Q: What surface of the target does this minibinder cover?

A: It covers a largely helical face of RecX, a regulatory protein from Bifidobacterium, where tyrosines and alanines lie among many charged side chains. Every structure here is a prediction, and the outcomes come from scoring those predicted interfaces, with nothing measured.

Q: These are the sequences we begin with.

Target: MSADASDGETAETAHSASSASRRRDKGQRMGRRPRRGGFGTNGRVSGADGPQDPTDEDACREAALTLLDYASRSSGALAERLGLKGYDAEVIDIVVGRLTELGLIDDEAYAASAVRYCIARQMGRSGTLRELSRKGVGRQIASRAVAEADGRGEFVESAYELGRKVAARTRGLDMRKRRQRLWGAGSRKGHDPDLIRQVADELFVEGADDVDGMD

Starting binder, 68 residues: MTRRERIIRETSAMIEAWNQFGPDEIKRDLAADPDDDDDDENSADAILIRAKSAEDAAEKLYALYERQ

Predicted starting complex, target first:
């Protein structure tokens, strides 16, 4: 029963009317025991989206597989979504752990892809670490993925590409303003300040000082 | 690396991200990382937020980057 709030104190479902199917013998849900007050609706409106039984491992696994069919996800992001659906943390840990053993979740591959994406957005090393954390990637995996990209020089490349894009969109401004724009963009994207200064020195040479003639 | 090669690489990475992470995640990521020039409806971010598909985004991004 989808949505409606049977509602006023709406309960939760996921496998119930439906999950008695072939594998679960018919009897599993047939005697659907009267739930002794187990299924009150409440703030989360559990009947609309959540499971009837937060400890139902099969339902949790099906929800996880559905989420993975839609898009790649880190184990942390998947666990968070399953928790928001109402599953118990212990059940989530079992399900996510099993899917990881089966290779359906691969946080290292996910992190590598996310790093490539961050670099395509001209993000810096610390900005990329921040983004991986937001995507639910564990600290050790994120640090390794970022260190690998750093060892390939990809964050230096990213900083120079940011500089080129700032240069393209600031034609006509004086060099002090162009440096200020790059500094702001570099800070927001989490670049090493010394690296941004180096990029600015190469791309936005201050006009020669009248007196000293330095460039 | 030539300017054209950089454009191709960047556009390819964005298409990969569209296909792998899905449009909702891409739009959320861009909303969390706005540029100073977000007012420009022809910016890369504006194109990605409005894109209807990865192919649509790629075509518009490629055209945008060629003009820069």
């Amino acid at each position: 029963m989808s949505a409606d709030a049977s509602d006023g104190e709406t309960a939760e479902t996921a496998h119930s009317a439906s999950s008695a199917s072939r594998r679960r013998d018919k009897g599993q849900r047939m005697g659907r025991r009267p739930r002794r007050g187990g299924f009150g609706t409440n703030g989360r409106v559990s009947g609309a989206d959540g499971p009837q039984d937060p400890t139902d491992e099969d339902a949790c696994r099906e929800a996880a597989l559905t989420l993975l069919d839609y898009a790649s996800r880190s184990s942390g992001a998947l666990a968070e979504r399953l928790g928001l659906k109402g599953y118990d943390a212990e059940v989530i840990d079992i399900v996510v752990g099993r899917l990881t053993e089966l290779g359906l979740i691969d946080d290292e591959a996910y992190a590598a892809s996310a790093v490539r994406y961050c670099i395509a957005r001209q993000m810096g090393r610390s900005g990329t670490l921040r983004e991986l954390s937001r995507k639910g990637v564990g600290r050790q995996i994120a640090s390794r993925a970022v260190a690998e990209a750093d060892g390939r020089g990809e964050f230096v490349e990213s900083a120079y590409e940011l500089g080129r894009k700032v240069a393209a969109r600031t034609r006509g401004l004086d060099m002090r303003k162009r440096r200020q724009r790059l500094w702001g963009a570099g800070s927001r994207k989490g670049h090493d300040p010394d690296l941004i200064r180096q990029v600015a020195d190469e791309l936005f040479v201050e006009g020669a000082d009248d007196v000293d003639g330095m460039d | 690396m030539t300017r054209r090669e950089r454009i191709i690489r960047e556009t390819s990475a964005m298409i990969e991200a569209w296909n792998q992470f899905g449009p909702d995640e891409i739009k959320r990521d861009l909303a969390a990382d706005p540029d100073d020039d977000d007012d420009d409806e022809n910016s890369a971010d504006a194109i990605l937020i409005r894109a209807k598909s990865a192919e649509d985004a790629a075509e518009k991004l490629y055209a945008l980057y060629e003009r820069q």

Each variant is compared with the template, the best design so far. What does Ala17 to Val do in the binder's first helix?

A: It ranks far lower. Ala17 rests against the target's Tyr117, and with valine the binder has no reliable predicted placement. The fit is probably too close for a branched side chain.

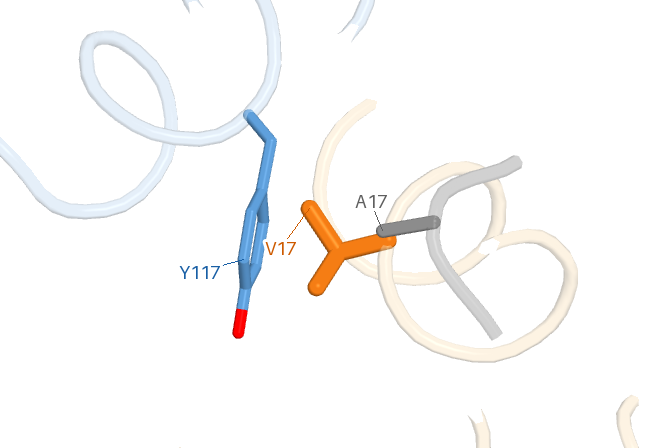
Ala17 to Val near target Tyr117, overlaid on the earlier pose, with the old side chain gray, the new one orange and target residues blue. Throughout, dashed lines are the polar contacts of just the one model drawn; the text follows the consensus of the predictions, so the two can differ.

Q: And Tyr65 to Trp, in the fourth helix?

A: The ranking hardly moves, so the template stays. Tyrosine only grazes the target's Lys165, while the larger ring lies against it. Elsewhere, binder Glu10 loses its hydrogen bond to target Gln122.

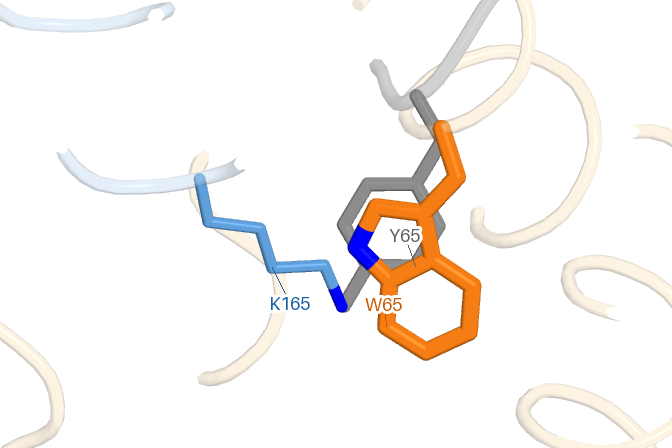
Tyr65 to Trp beside target Lys165.

Q: What about Phe21 to Ile, in the first helix?

A: That variant ranks far lower. Phe21 nestles among the target's Tyr110, Ser113, Ala114 and Tyr117. Isoleucine is hydrophobic too, but shorter and branched, and the prediction leaves the docking uncertain. Shape seems to matter here.

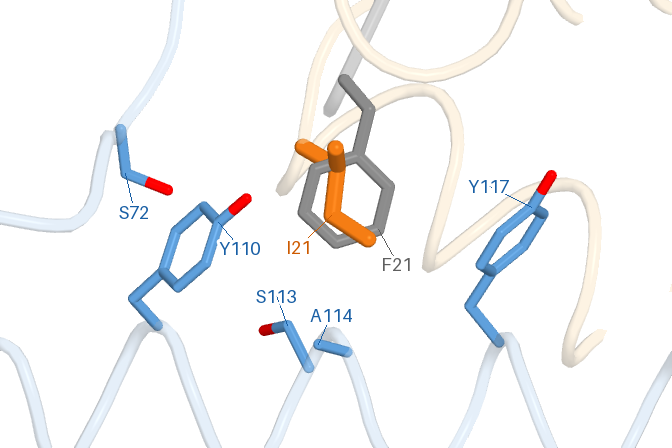
Phe21 to Ile among target Ser72, Tyr110, Ser113, Ala114 and Tyr117.

Q: How does Phe21 to Met compare?

A: It also falls far below the template, and no dependable binding arrangement emerges. Neither a branched nor a flexible side chain replaces phenylalanine, which suggests that the space between the target's tyrosines suits a flat aromatic ring.

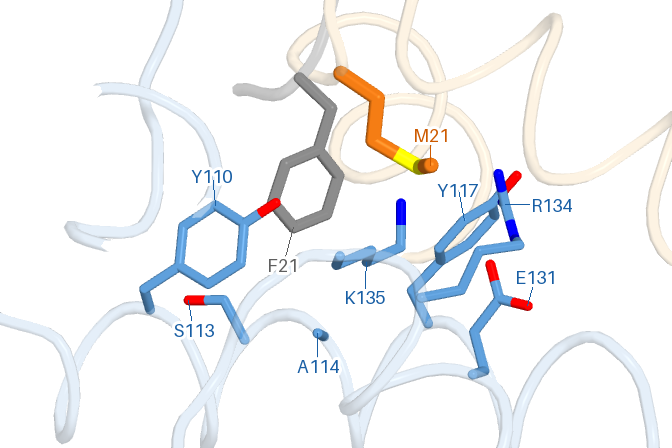
Phe21 to Met, overlaid on the earlier pose, with target residues including Tyr110, Ser113, Ala114 and Tyr117.

Q: Next door, what happens with Gln20 to Pro?

A: The design ranks much lower. Gln20 makes a backbone-to-backbone hydrogen bond with Ser72 in a target loop, and also hydrogen-bonds to target Ser113. With proline, the complex cannot be modelled with confidence. Its ring constrains the main chain and may distort the helix where it meets that loop.

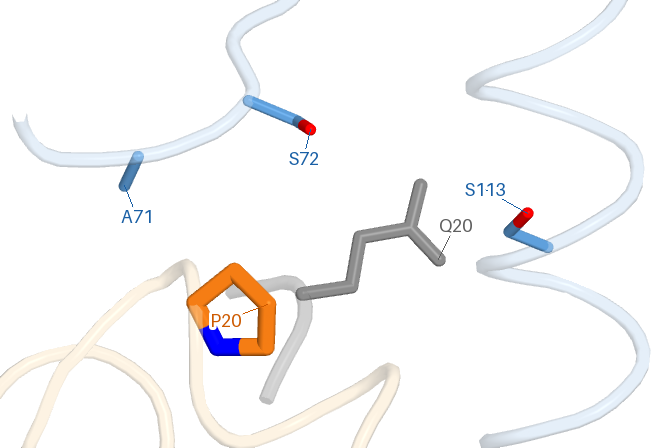
Gln20 to Pro, overlaid on the earlier pose, near target Ala71, Ser72 and Ser113.

Q: And Ile26 to Pro, in the second helix?

A: This ranks far lower as well. Ile26 leans on the target's Tyr117, whereas the proline variant finds no convincing position. Isoleucine's hydrophobic bulk may help seat this helix, and proline both removes that bulk and tends to disrupt helices.

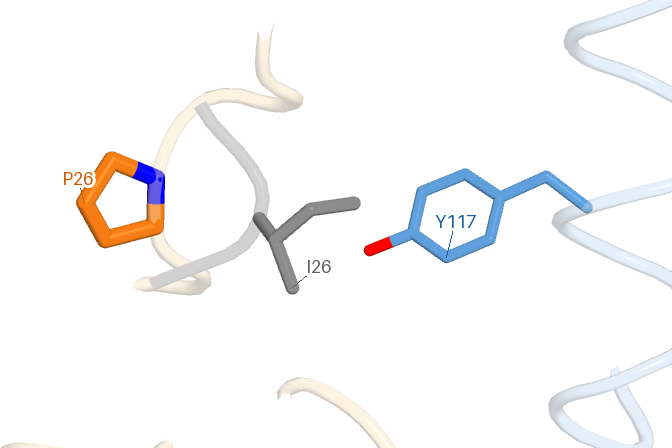
Ile26 to Pro, overlaid on the earlier pose, beside target Tyr117.

Q: What does Gln20 to Met give?

A: A variant that ranks higher and becomes the template. Methionine keeps the backbone bond and contact with target Ser72. It gives up the hydrogen bond to Ser113, lying instead against that serine and Tyr110. A flexible nonpolar chain plausibly covers this aromatic edge better than an amide does.

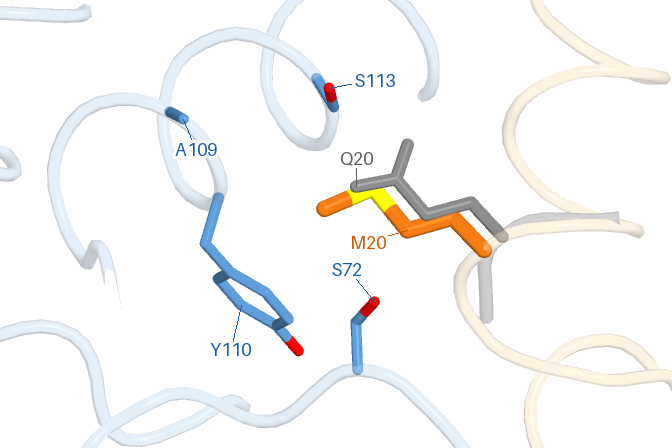
Gln20 to Met among target Ser72, Ala109, Tyr110 and Ser113.

Q: How does Asp24 to Phe fare, in the second helix?

A: It ranks far below the new template. Asp24 hydrogen-bonds to the target's Tyr70, which phenylalanine's side chain cannot do, and the binder's placement becomes unreliable. Aspartate often stabilizes the start of a helix, so the binder's own structure may suffer too.

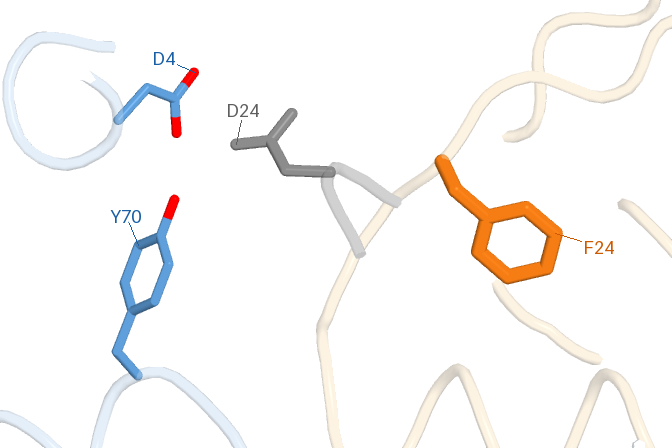
Asp24 to Phe, overlaid on the earlier pose, with target Asp4 and Tyr70.

Q: What about Glu10 to Thr, in the first helix?

A: It ranks higher and is carried forward. Glutamate touches target Ala120, hydrogen-bonds to Gln122 and pairs with Lys165, but also sits near the negative Glu161. Threonine keeps only the Ala120 contact, and binder Asp35 switches its salt bridge from target Lys189 to Lys165. Relief of charge repulsion may outweigh the lost bonds.

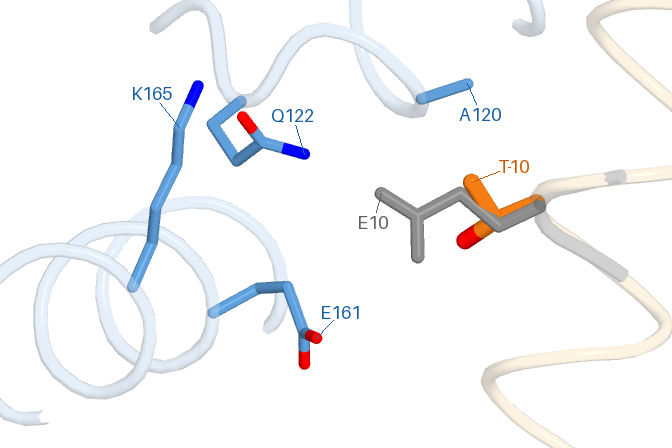
Glu10 to Thr with target Ala120, Gln122, Glu161 and Lys165.

Q: What comes of Ile26 to Gln?

A: The variant ranks far lower. Glutamine still touches the target's Tyr117, but the binder shifts, and its Asp35 and Asp37 lose contacts with target Lys165 and Arg169, respectively. Reaching the tyrosine is apparently not enough, and a polar side chain may support this helix poorly.

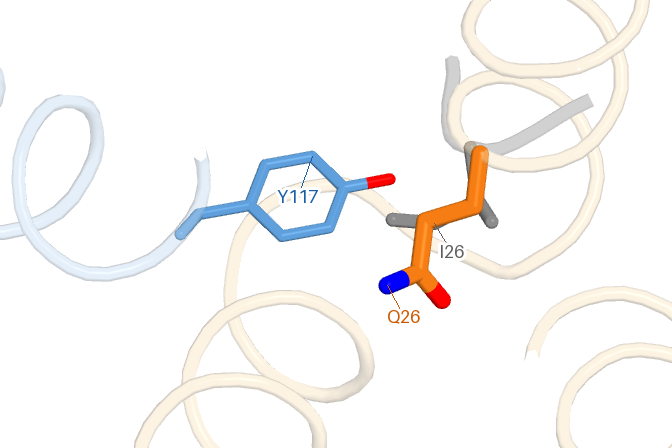
Ile26 to Gln beside target Tyr117.

Q: And Arg9 to Lys, in the first helix?

A: It ranks about level, leaving the template in place. Lysine preserves arginine's salt bridge to target Glu157 and adds one to Glu154, while binder Asp37 loses its bridge to target Arg169. Either positive side chain seems to suit this acidic spot.

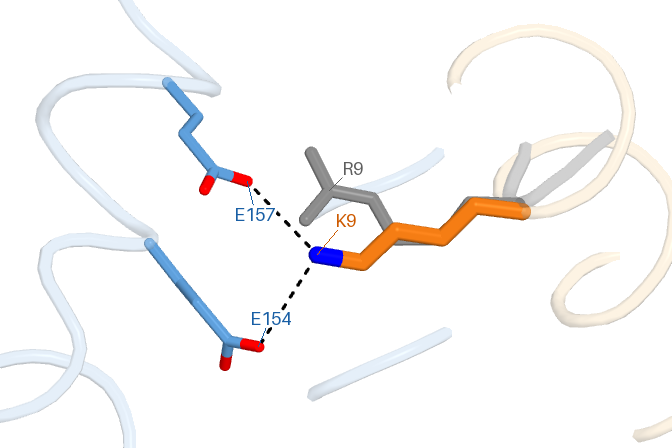
Arg9 to Lys with target Glu154 and Glu157.

Q: What does Pro34 to Ala do in the binder's acidic loop?

A: It makes little difference to the ranking and is not kept. Proline's backbone hydrogen-bonds to target Arg188, while alanine makes no lasting contact. Nearby salt bridges rearrange, with binder Asp29 trading target Lys135 for Arg121. The backbone bond appears dispensable.

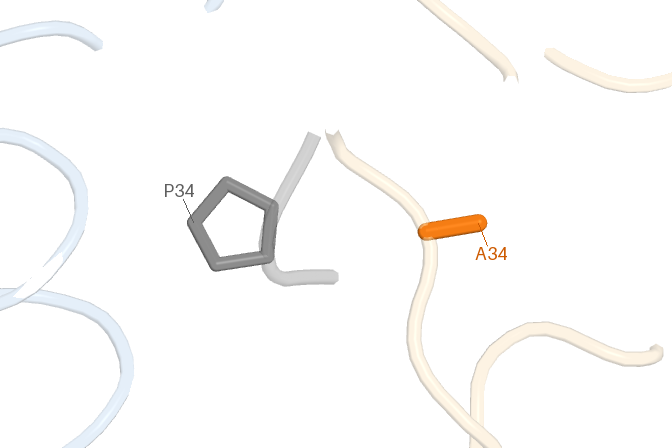
Pro34 to Ala, with the old binder overlaid on the new pose and no target residue close enough to draw.

Q: And Asp35 to Leu, in the same loop?

A: The variant roughly ties with the template, which stays. Aspartate pairs with the target's Lys165 and Arg169. In a shifted pose, leucine lies against Arg121, Met123 and Lys189, with a backbone hydrogen bond to that lysine. The new packing may offset the lost charge pairs.

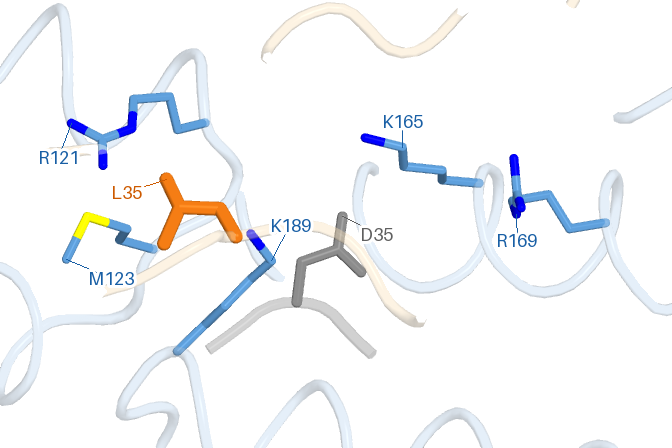
Asp35 to Leu with target Arg121, Met123, Lys165, Arg169 and Lys189.

Q: What happens when Arg9 to His is combined with Asp29 to Ile?

A: Together they rank lower. Histidine, shorter and mostly uncharged, loses the bridge to target Glu157. In the second helix, Asp29 touches target Tyr117 and pairs with Arg134 and Lys135, despite the nearby Glu131. Isoleucine contacts Tyr117, Arg121 and Glu131 but cannot form salt bridges. Lost charge pairing is a plausible cause, though neither edit can be blamed alone.

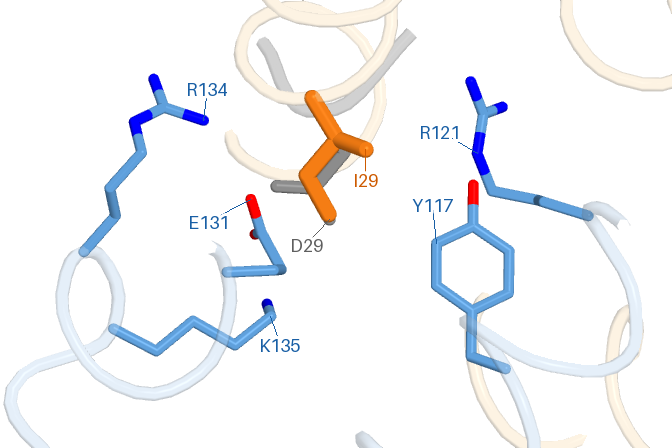
Asp29 to Ile with target Tyr117, Arg121, Glu131, Arg134 and Lys135.

Q: How about Asp29 to Glu together with Asp36 to Glu?

A: This pair ranks higher, and both edits enter the template. Glu29 keeps the bridge to target Lys135 and remains near Glu131, but loses Tyr117 and Arg134. In the loop, Glu36 lets go of target Arg188. The binder shifts, and its Asp35, Asp37 and Asp38 gain bridges to target Lys189, Arg188 and Lys165, respectively, while other pairs break. That rearrangement may help, but the edited residues' own contacts do not explain the gain, and neither edit earns separate credit.

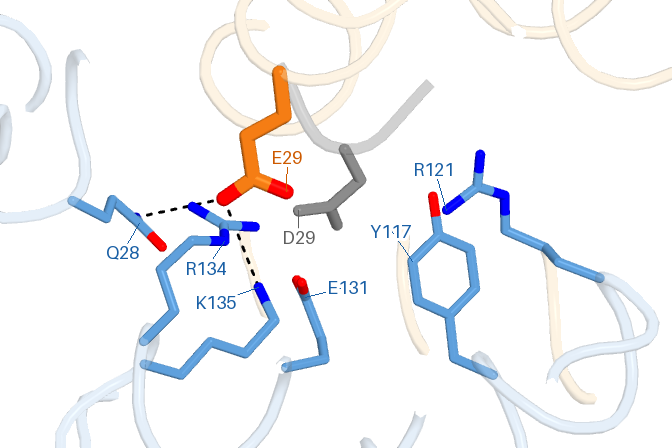
Asp29 to Glu with target residues including Tyr117, Arg121, Glu131, Arg134 and Lys135.

Q: What is the effect of Ile26 to Val?

A: It ranks far lower. In this template isoleucine only brushes target Tyr117, and valine actually makes closer contact. Yet the binder moves, and the loop's newly gained bridges disappear. With proline and glutamine also ranking far lower, isoleucine's particular size and shape probably help position the binder.

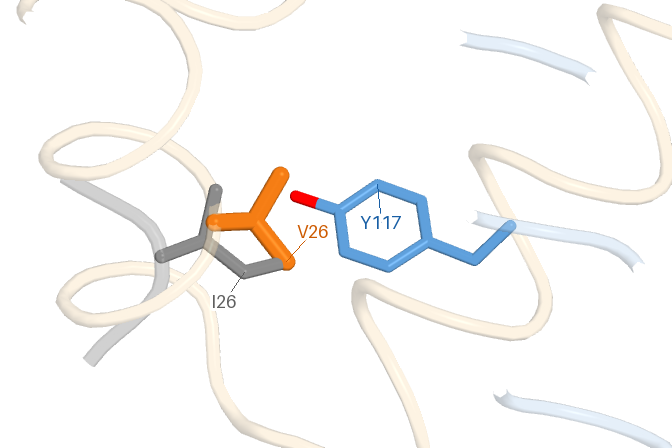
Ile26 to Val beside target Tyr117.

Q: Which design ranks best overall?

A: The one carrying Glu10 to Thr, Gln20 to Met, Asp29 to Glu and Asp36 to Glu. It ranks far higher than the start, and its interface is predicted with confidence.

Final binder: MTRRERIIRTTSAMIEAWNMFGPDEIKRELAADPDEDDDDENSADAILIRAKSAEDAAEKLYALYERQ

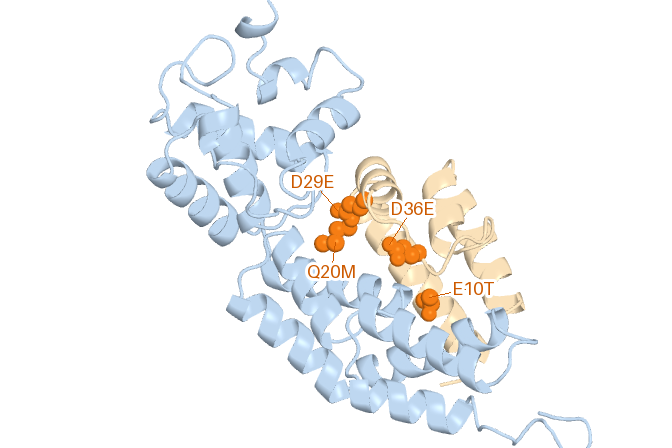
The whole final complex, with the target pale blue, the binder pale orange and side chains that differ from the start as orange spheres.

Q: So what does this target want from a binder?

A: The predictions favor a closely fitted nonpolar face along the target helix bearing Tyr110 and Tyr117. On the binder, that means small Ala17, aromatic Phe21 and flexible Met20, with its backbone bond to target Ser72. Met14 also packs there, though it is never varied. Ile26 and Asp24 are best retained, and neutral threonine is preferred to glutamate at position 10, near target Glu161.

Around that core, they favor complementary charge: arginine or lysine at binder position 9 facing target Glu157, an acid at 29 facing Lys135, and an acidic loop facing Lys165, Arg169, Arg188 and Lys189. Individual loop contacts appear replaceable. The predictions argue against proline at binder positions 20 and 26, extra bulk at 17, and assuming that one hydrophobic side chain can stand in for another at 21 or 26.